Variants of a minibinder against a cyanobacterial nucleotidyltransferase domain protein

The target was the polymerase beta nucleotidyltransferase domain-containing protein from Cyanophyceae.

Target sequence: MAFSTHLLDARLARERKQNEQTRQQLLQETLDWLTANAQRYGISSGYLFGSVIEPNRFTQRSDVDLAVETHKTGNICGLMGALSAHLCRDVDCVPLDQCHFAAKIRDIGLIWTAKD

Starting sequence of the 78-residue minibinder: SLVVERNLRAFQKQGLWNYRSWVAANGGRALITLREFFERNLDEYAFAFAELREDYGLTPDAALPRVLRLLDEAHARL

Predicted structure:
């Protein structure tokens, strides 16, 4: 029994390290993609939030969570689909003007701004 | 393809968000289904359907039935 516990612990530690490496890669890829592409959707700025910006909190099942400054449903839909396809990862995108916790996102989120 | 599928699922996610927001704004009364609400508001997704056609070659006529099936699946889990 002790040997199975040690093997499980080692496997979980390796998984956590791999997940954190994935988090850092996806965070950078997401910021790069948004900088280059968000203007196509009429979206010039927003925030990343949730586990993708939290060290050691991102897992294999985590979504990339982002919030955007926009009024148009179609633009959000297009952006979310394109980014999700680029990352090969689920993306949740919320409009800040319809979000109960927008003030918290603006306070603790990672701001991004698209190039012209 | 996986690229197209992720784009179709974006319609499902945004449709569900808009539906839940609408239901909340109407006192929690879900008098129509998620599919019906989406169909009544198709104009709101015109940009996204245009992008799906322009970038991936999937016409709105071909995409819509697939989006509606995904919305039915999401609604069944409400």
């Amino acid at each position: 029994m002790a040997f199975s516990t040690h093997l499980l612990d080692a496997r979980l530690a390796r998984e956590r390290k791999q997940n954190e490496q994935t988090r850092q890669q996806l965070l950078q890829e997401t910021l790069d993609w948004l900088t280059a592409n968000a203007q196509r959707y009429g979206i010039s700025s927003g925030y990343l939030f949730g586990s993708v910006i939290e060290p050691n909190r991102f897992t294999q099942r985590s979504d990339v969570d982002l919030a955007v400054e926009t009024h148009k449903t179609g633009n959000i839909c297009g952006l979310m689909g394109a980014l999700s396809a680029h990352l090969c990862r689920d993306v949740d995108c919320v409009p800040l003007d319809q979000c109960h916790f927008a003030a918290k996102i603006r306070d603790i989120g990672l701001i991004w701004t698209a190039k012209d | 393809s996986l690229v197209v599928e992720r784009n179709l699922r974006a319609f499902q996610k945004q449709g569900l968000w808009n539906y839940r927001s609408w239901v909340a704004a109407n006192g929690g009364r879900a008098l129509i289904t998620l599919r019906e609400f989406f169909e009544r508001n198709l104009d709101e997704y015109a940009f996204a359907f245009a992008e799906l056609r322009e970038d991936y070659g999937l016409t709105p006529d071909a995409a819509l039935p697939r989006v509606l099936r995904l919305l039915d699946e999401a609604h069944a889990r409400l």

All structures and effects on binding described here came from computation, not from experiment.

Round 1 applied R6->V and Y56->H to the starting binder, and the pair was predicted to weaken binding greatly. In the parent, R6 on helix 1 formed a salt bridge with target D90, hydrogen-bonded to target S84 and the backbone of C88 and R89, and lay against A85. Binder Y56, on helix 2, only grazed target A82. The variant could not be placed reliably on the target. Valine can make none of arginine's polar side-chain contacts, which suggested a cause, but the two edits were not separated. Both were discarded.

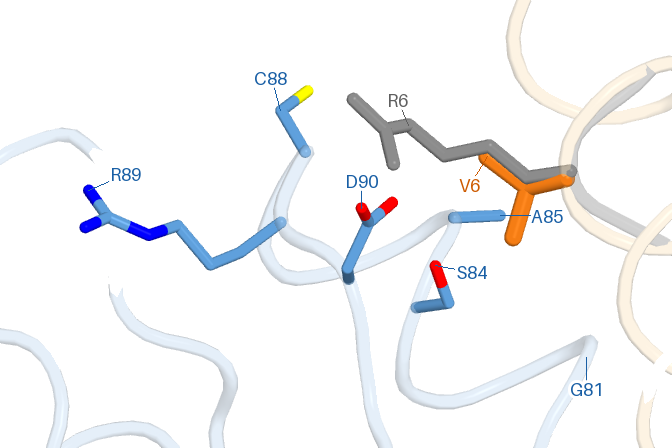
R6->V overlaid on the parent's pose near target S84, C88, R89 and D90, with the old side chain in gray, the new one in orange and target residues in blue. Throughout, dashed lines are the polar contacts of just the one model drawn; the text counts only contacts that most of the models share.

In round 2, F47->P on helix 2 was predicted to strengthen binding. The phenylalanine had rested against target Y41, G74 and N75, whereas proline touched only N75. Binder Q14 and Y45 also lost contact with target T73, and binder E44 lost its backbone hydrogen bond to target G74. These losses did not explain the gain, although proline's restricted backbone may have suited the local shape of the binder. The variant became the parent.

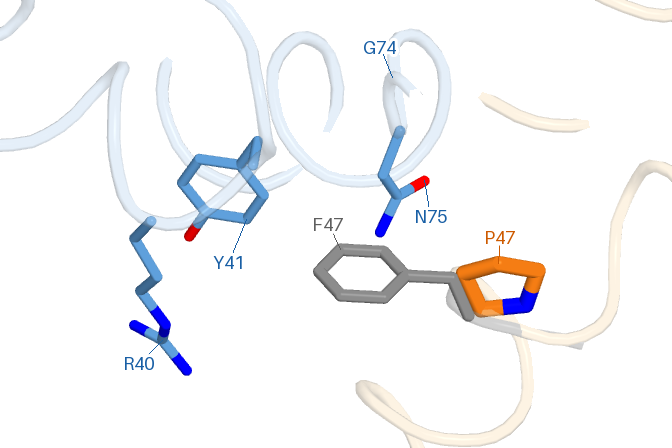
F47->P beside target Y41, G74 and N75.

Round 3 tested A10->L on helix 1, and predicted binding weakened sharply. Alanine's methyl group had sat against target C77 and M80, and with leucine no dependable bound arrangement emerged. Leucine is chemically compatible with these sulfur-containing side chains, so its bulk was the more likely problem. The parent was retained.

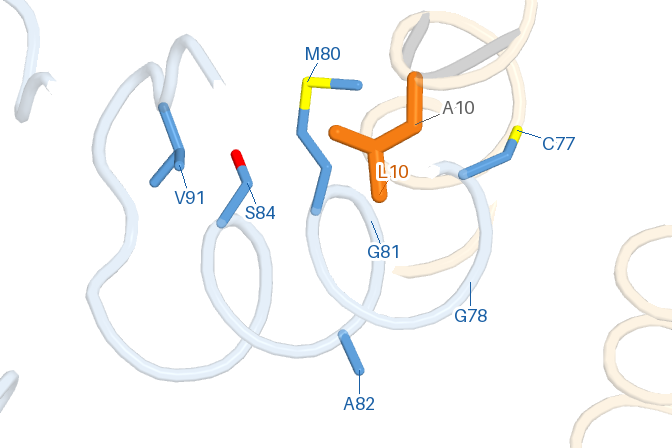
A10->L overlaid on the parent's pose near target C77, M80 and G81.

The edit in round 4, W17->F on helix 1, was also predicted to weaken binding greatly. Tryptophan had covered target V94, P95 and C99, while the phenylalanine variant had no well-defined position on the target. In this parent, the smaller ring may have covered too little of that largely nonpolar patch. W17 was kept.

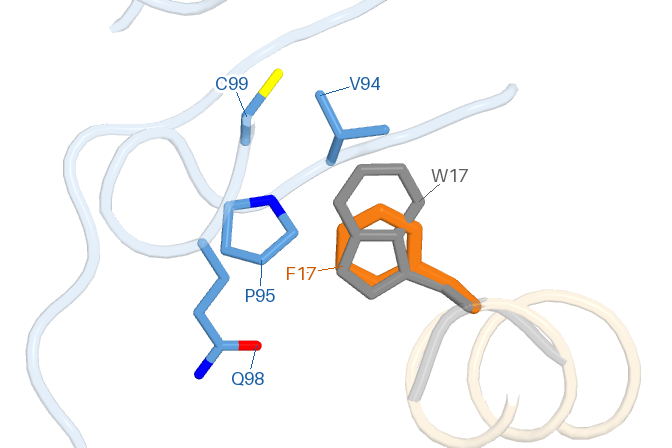
W17->F superimposed on the parent's pose near target V94, P95, Q98 and C99.

Round 5 introduced A48->Y on helix 2, with a large predicted weakening of binding. Like binder A10, A48 had lain against target C77, so both helices approached that cysteine with very small side chains. The tyrosine variant gave no trustworthy complex, plausibly because a phenol ring could not fit where a methyl group had been. The edit was dropped.

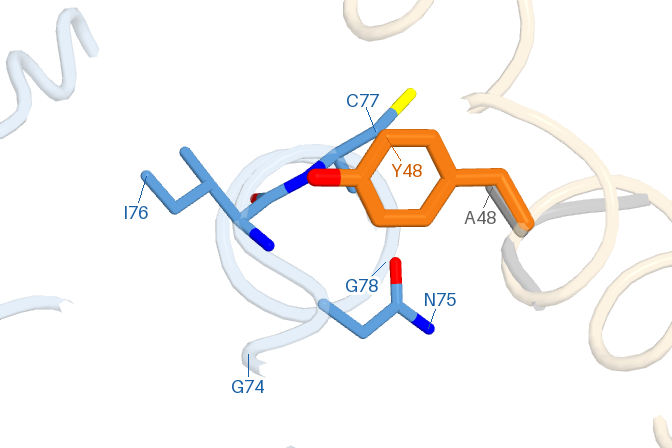
A48->Y overlaid on the parent's pose near target N75, I76, C77 and G78.

In round 6, A10->V was predicted to weaken binding severely. Alanine's contacts with target C77 and M80 gave way to a complex too uncertain to interpret. Valine is smaller than leucine, but it branches next to the backbone and is less favorable in a helix than alanine. Together with round 3, this suggested little spare room at binder position 10, which remained alanine.

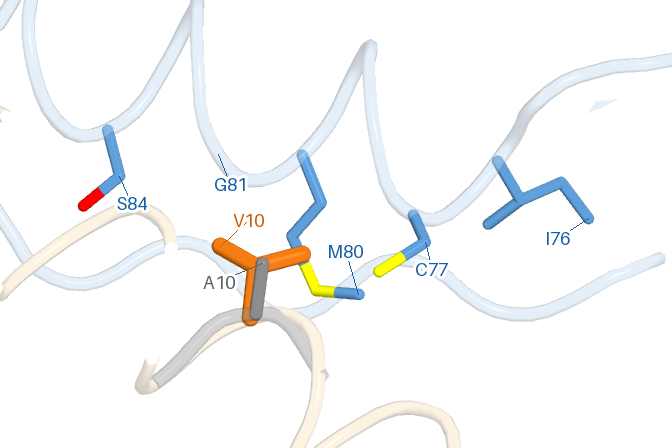
A10->V superimposed on the parent's pose near target C77, M80 and G81.

Round 7 made the single edit R6->T, which greatly weakened predicted binding. The binder no longer had a reliable placement. Threonine can form hydrogen bonds, but it is uncharged and was probably too short to span target S84, the C88 and R89 backbone, and D90 as arginine had. The parent was unchanged.

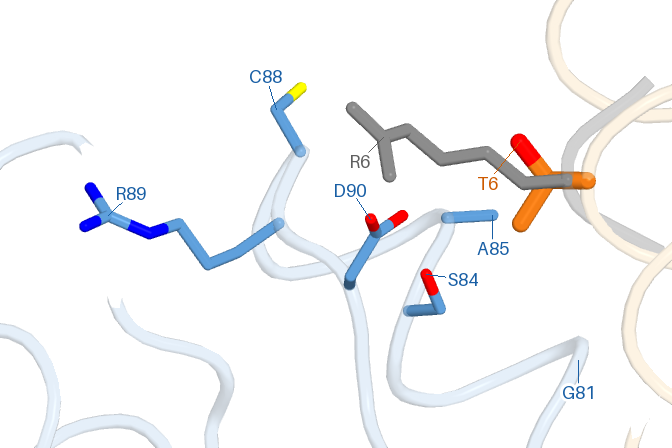
R6->T beside target S84, A85, C88, R89 and D90.

In round 8, E51->D on helix 2 was predicted to strengthen binding greatly. Glutamate had formed a salt bridge with target R40 and had both touched and hydrogen-bonded to target Y41. Aspartate gave these up for a hydrogen bond to target N75, the loop residue already touched by binder P47. Since the charge was unchanged, reach and geometry probably mattered: the shorter side chain may have helped seat helix 2 against that loop, while binder D55 still paired with target R40. The new parent carried P47 and D51.

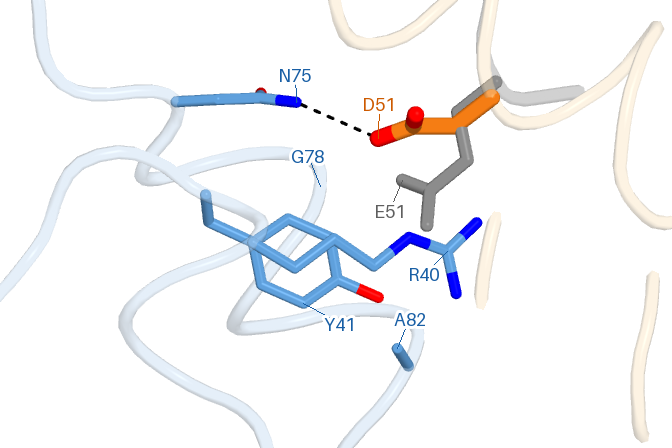
E51->D among target R40, Y41 and N75.

Round 9 repeated W17->F on this parent, and predicted binding was again much weaker. Here tryptophan had contacted target V94, P95 and Q98. The variant could not be positioned with confidence, so reduced coverage of that patch remained only a possible explanation. The edit was not carried forward.

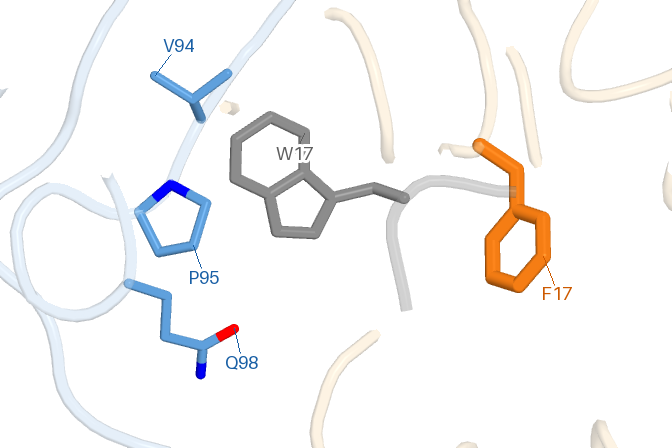
W17->F overlaid on the parent's pose near target V94, P95 and Q98.

Round 10 combined R6->K on helix 1 with D55->Q on helix 2, and together they were predicted to weaken binding greatly. Lysine kept the salt bridge to target D90 and the packing against S84 and A85, but lost the S84 hydrogen bond and all contact with target C88 and R89. The neutral Q55 made no persistent contact in place of the salt bridge to target R40, and binder D51 lost its hydrogen bond to target N75. Polar contacts thus suffered on both helices, and this round alone could not apportion the effect. Neither edit was kept.

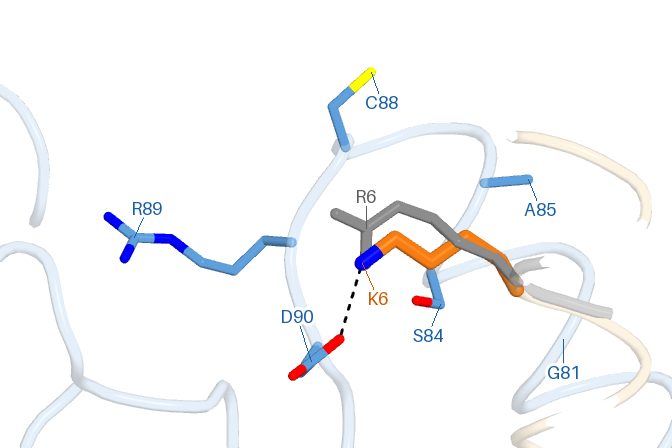
R6->K, from the paired edit, beside target S84, A85, R89 and D90.

In round 11, R6->K alone was predicted to weaken binding, plainly but less than the pair had. Lysine again retained the target D90 salt bridge and the S84 and A85 packing, without arginine's hydrogen bonds or its contacts with C88 and R89. Positive charge therefore seemed to supply only part of what the flat, hydrogen-bonding guanidinium group offered. The comparison with round 10 also implied that D55->Q had a cost of its own, at least alongside K6. The parent kept R6.

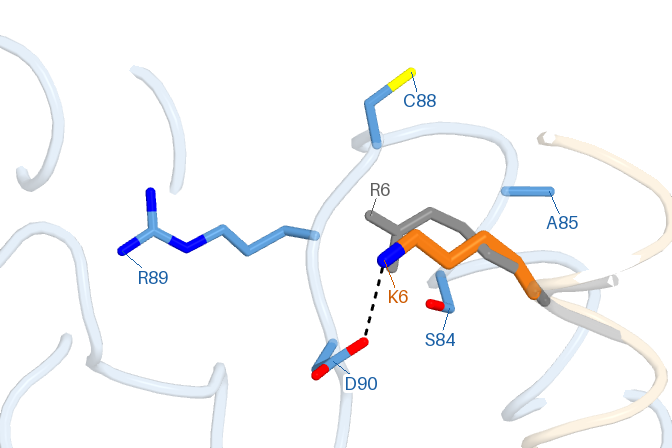
R6->K beside target S84, A85, C88, R89 and D90.

A large predicted weakening of binding followed R6->D in round 12. No credible bound arrangement replaced the one in which arginine had reached from target S84 to D90. Aspartate is much shorter and would bring a negative charge toward target D90, so repulsion may have added to the loss of contacts. The edit was rejected.

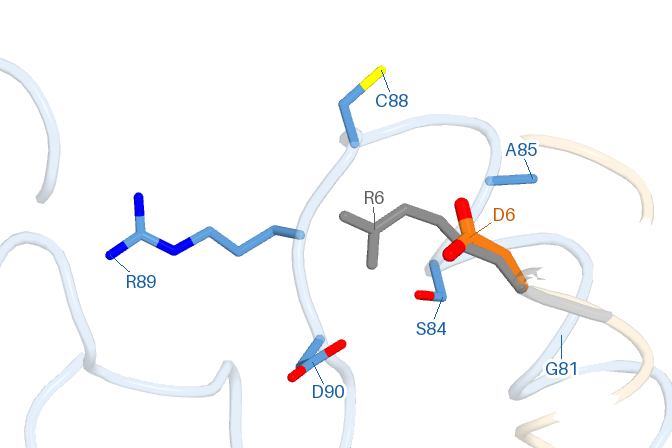
R6->D beside target S84, R89 and D90.

Round 13 paired V3->A and S21->Q, both on helix 1, and was predicted to strengthen binding. Valine had packed against target A85, which alanine only brushed. Serine had made no lasting target contact, while the longer glutamine just reached target Q98. Binder W17 also had a hydrogen bond to Q98 in the resulting complex. These small differences did not clearly account for the gain, and neither edit could be credited alone. Both entered the parent.

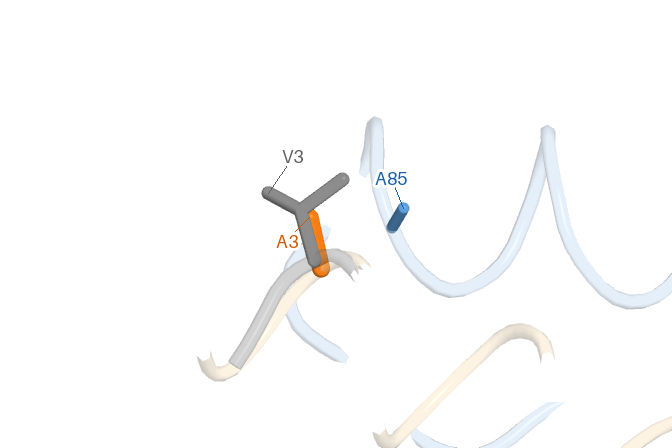
V3->A next to target A85.

In round 14, W17->F was predicted to leave binding essentially unchanged. Phenylalanine preserved the packing against target V94, P95 and Q98 but, lacking the indole NH, lost the hydrogen bond to Q98. Elsewhere, binder K13 gained a salt bridge to target D63, which may have compensated. The contrast with rounds 4 and 9 suggested that tolerance of the smaller ring depended on the rest of the binder, which now included A3 and Q21. The parent stayed as it was.

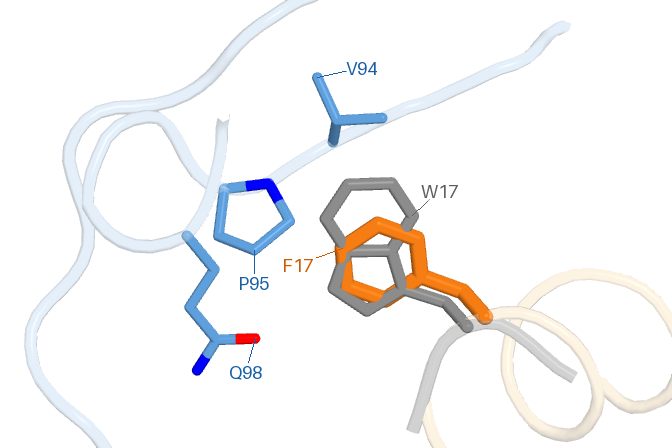
W17->F beside target V94, P95 and Q98.

Round 15 introduced R6->N with P47->Y, and predicted binding weakened greatly. In the parent, R6 had engaged target S84, A85 and the loop from C88 to D90, and P47 had rested on target N75. The variant's placement was too uncertain to assign new contacts. A short, neutral asparagine would be expected to fare poorly given the other replacements of R6, but the tyrosine's share was unknown. Both edits were discarded.

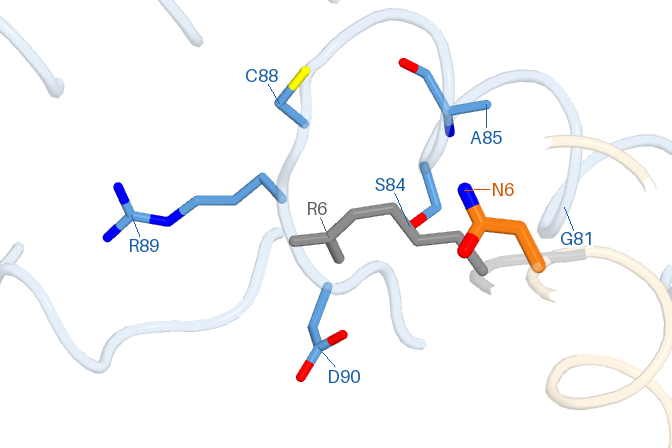
R6->N beside target S84, C88, R89 and D90.

In round 16, A10->L was once more predicted to weaken binding severely, and it was not kept. Alanine had still sat against target C77 and M80, and leucine again left the binder without a dependable position. The edits accepted since round 3 had apparently made no more room at this site.

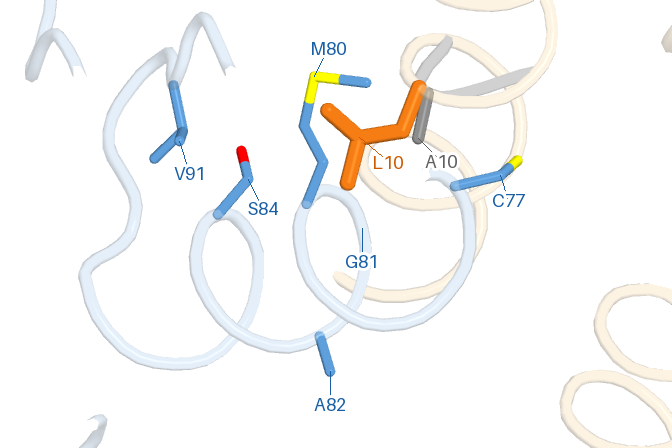
A10->L overlaid on the parent's pose near target C77, M80, G81 and V91.

The best design overall was the round 13 variant, which carried V3->A, S21->Q, F47->P and E51->D. It was predicted to bind much more strongly than the starting design, and its interface was modelled with confidence.

Final sequence: SLAVERNLRAFQKQGLWNYRQWVAANGGRALITLREFFERNLDEYAPAFADLREDYGLTPDAALPRVLRLLDEAHARL

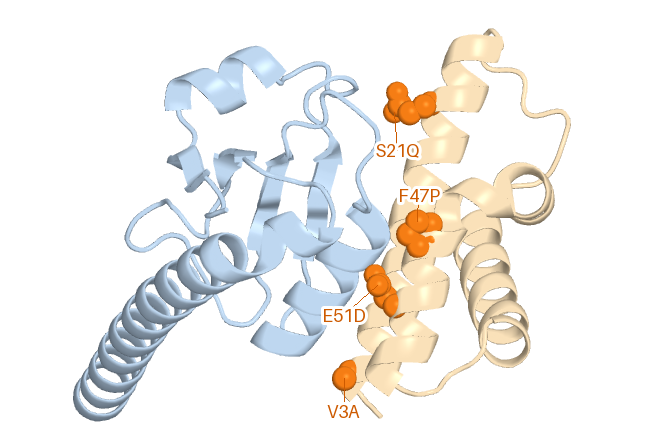
The final complex, with the target in pale blue, the binder in pale orange and the side chains that differ from the start as orange spheres.

Taken together, the predictions favored a binder with small side chains facing target C77 and M80 and longer ones reaching out on either side. On helix 1, position 6 called for arginine, which combined a salt bridge to target D90 with hydrogen bonds to target S84 and the nearby loop backbone. Position 10 called for alanine. Position 17 favored an aromatic ring over target V94, P95 and Q98, with tryptophan the safer choice because phenylalanine matched it in only one parent. Binder N7, F11, K13 and Q14 completed this face, including a salt bridge from K13 to target D92, but were never varied. Binder A3 and Q21 were favored as a pair at the margins.

On helix 2, the predictions favored proline at 47 and aspartate at 51 against target N75, alanine at 48 against target C77, and aspartate at 55 opposite target R40. They argued against adding bulk at binder positions 10 and 48, against replacing R6 even with lysine, and probably against removing the charge at 55. They did not simply reward larger side chains or wider contact, since the preferred residues at 47 and 51 were both smaller than those they replaced.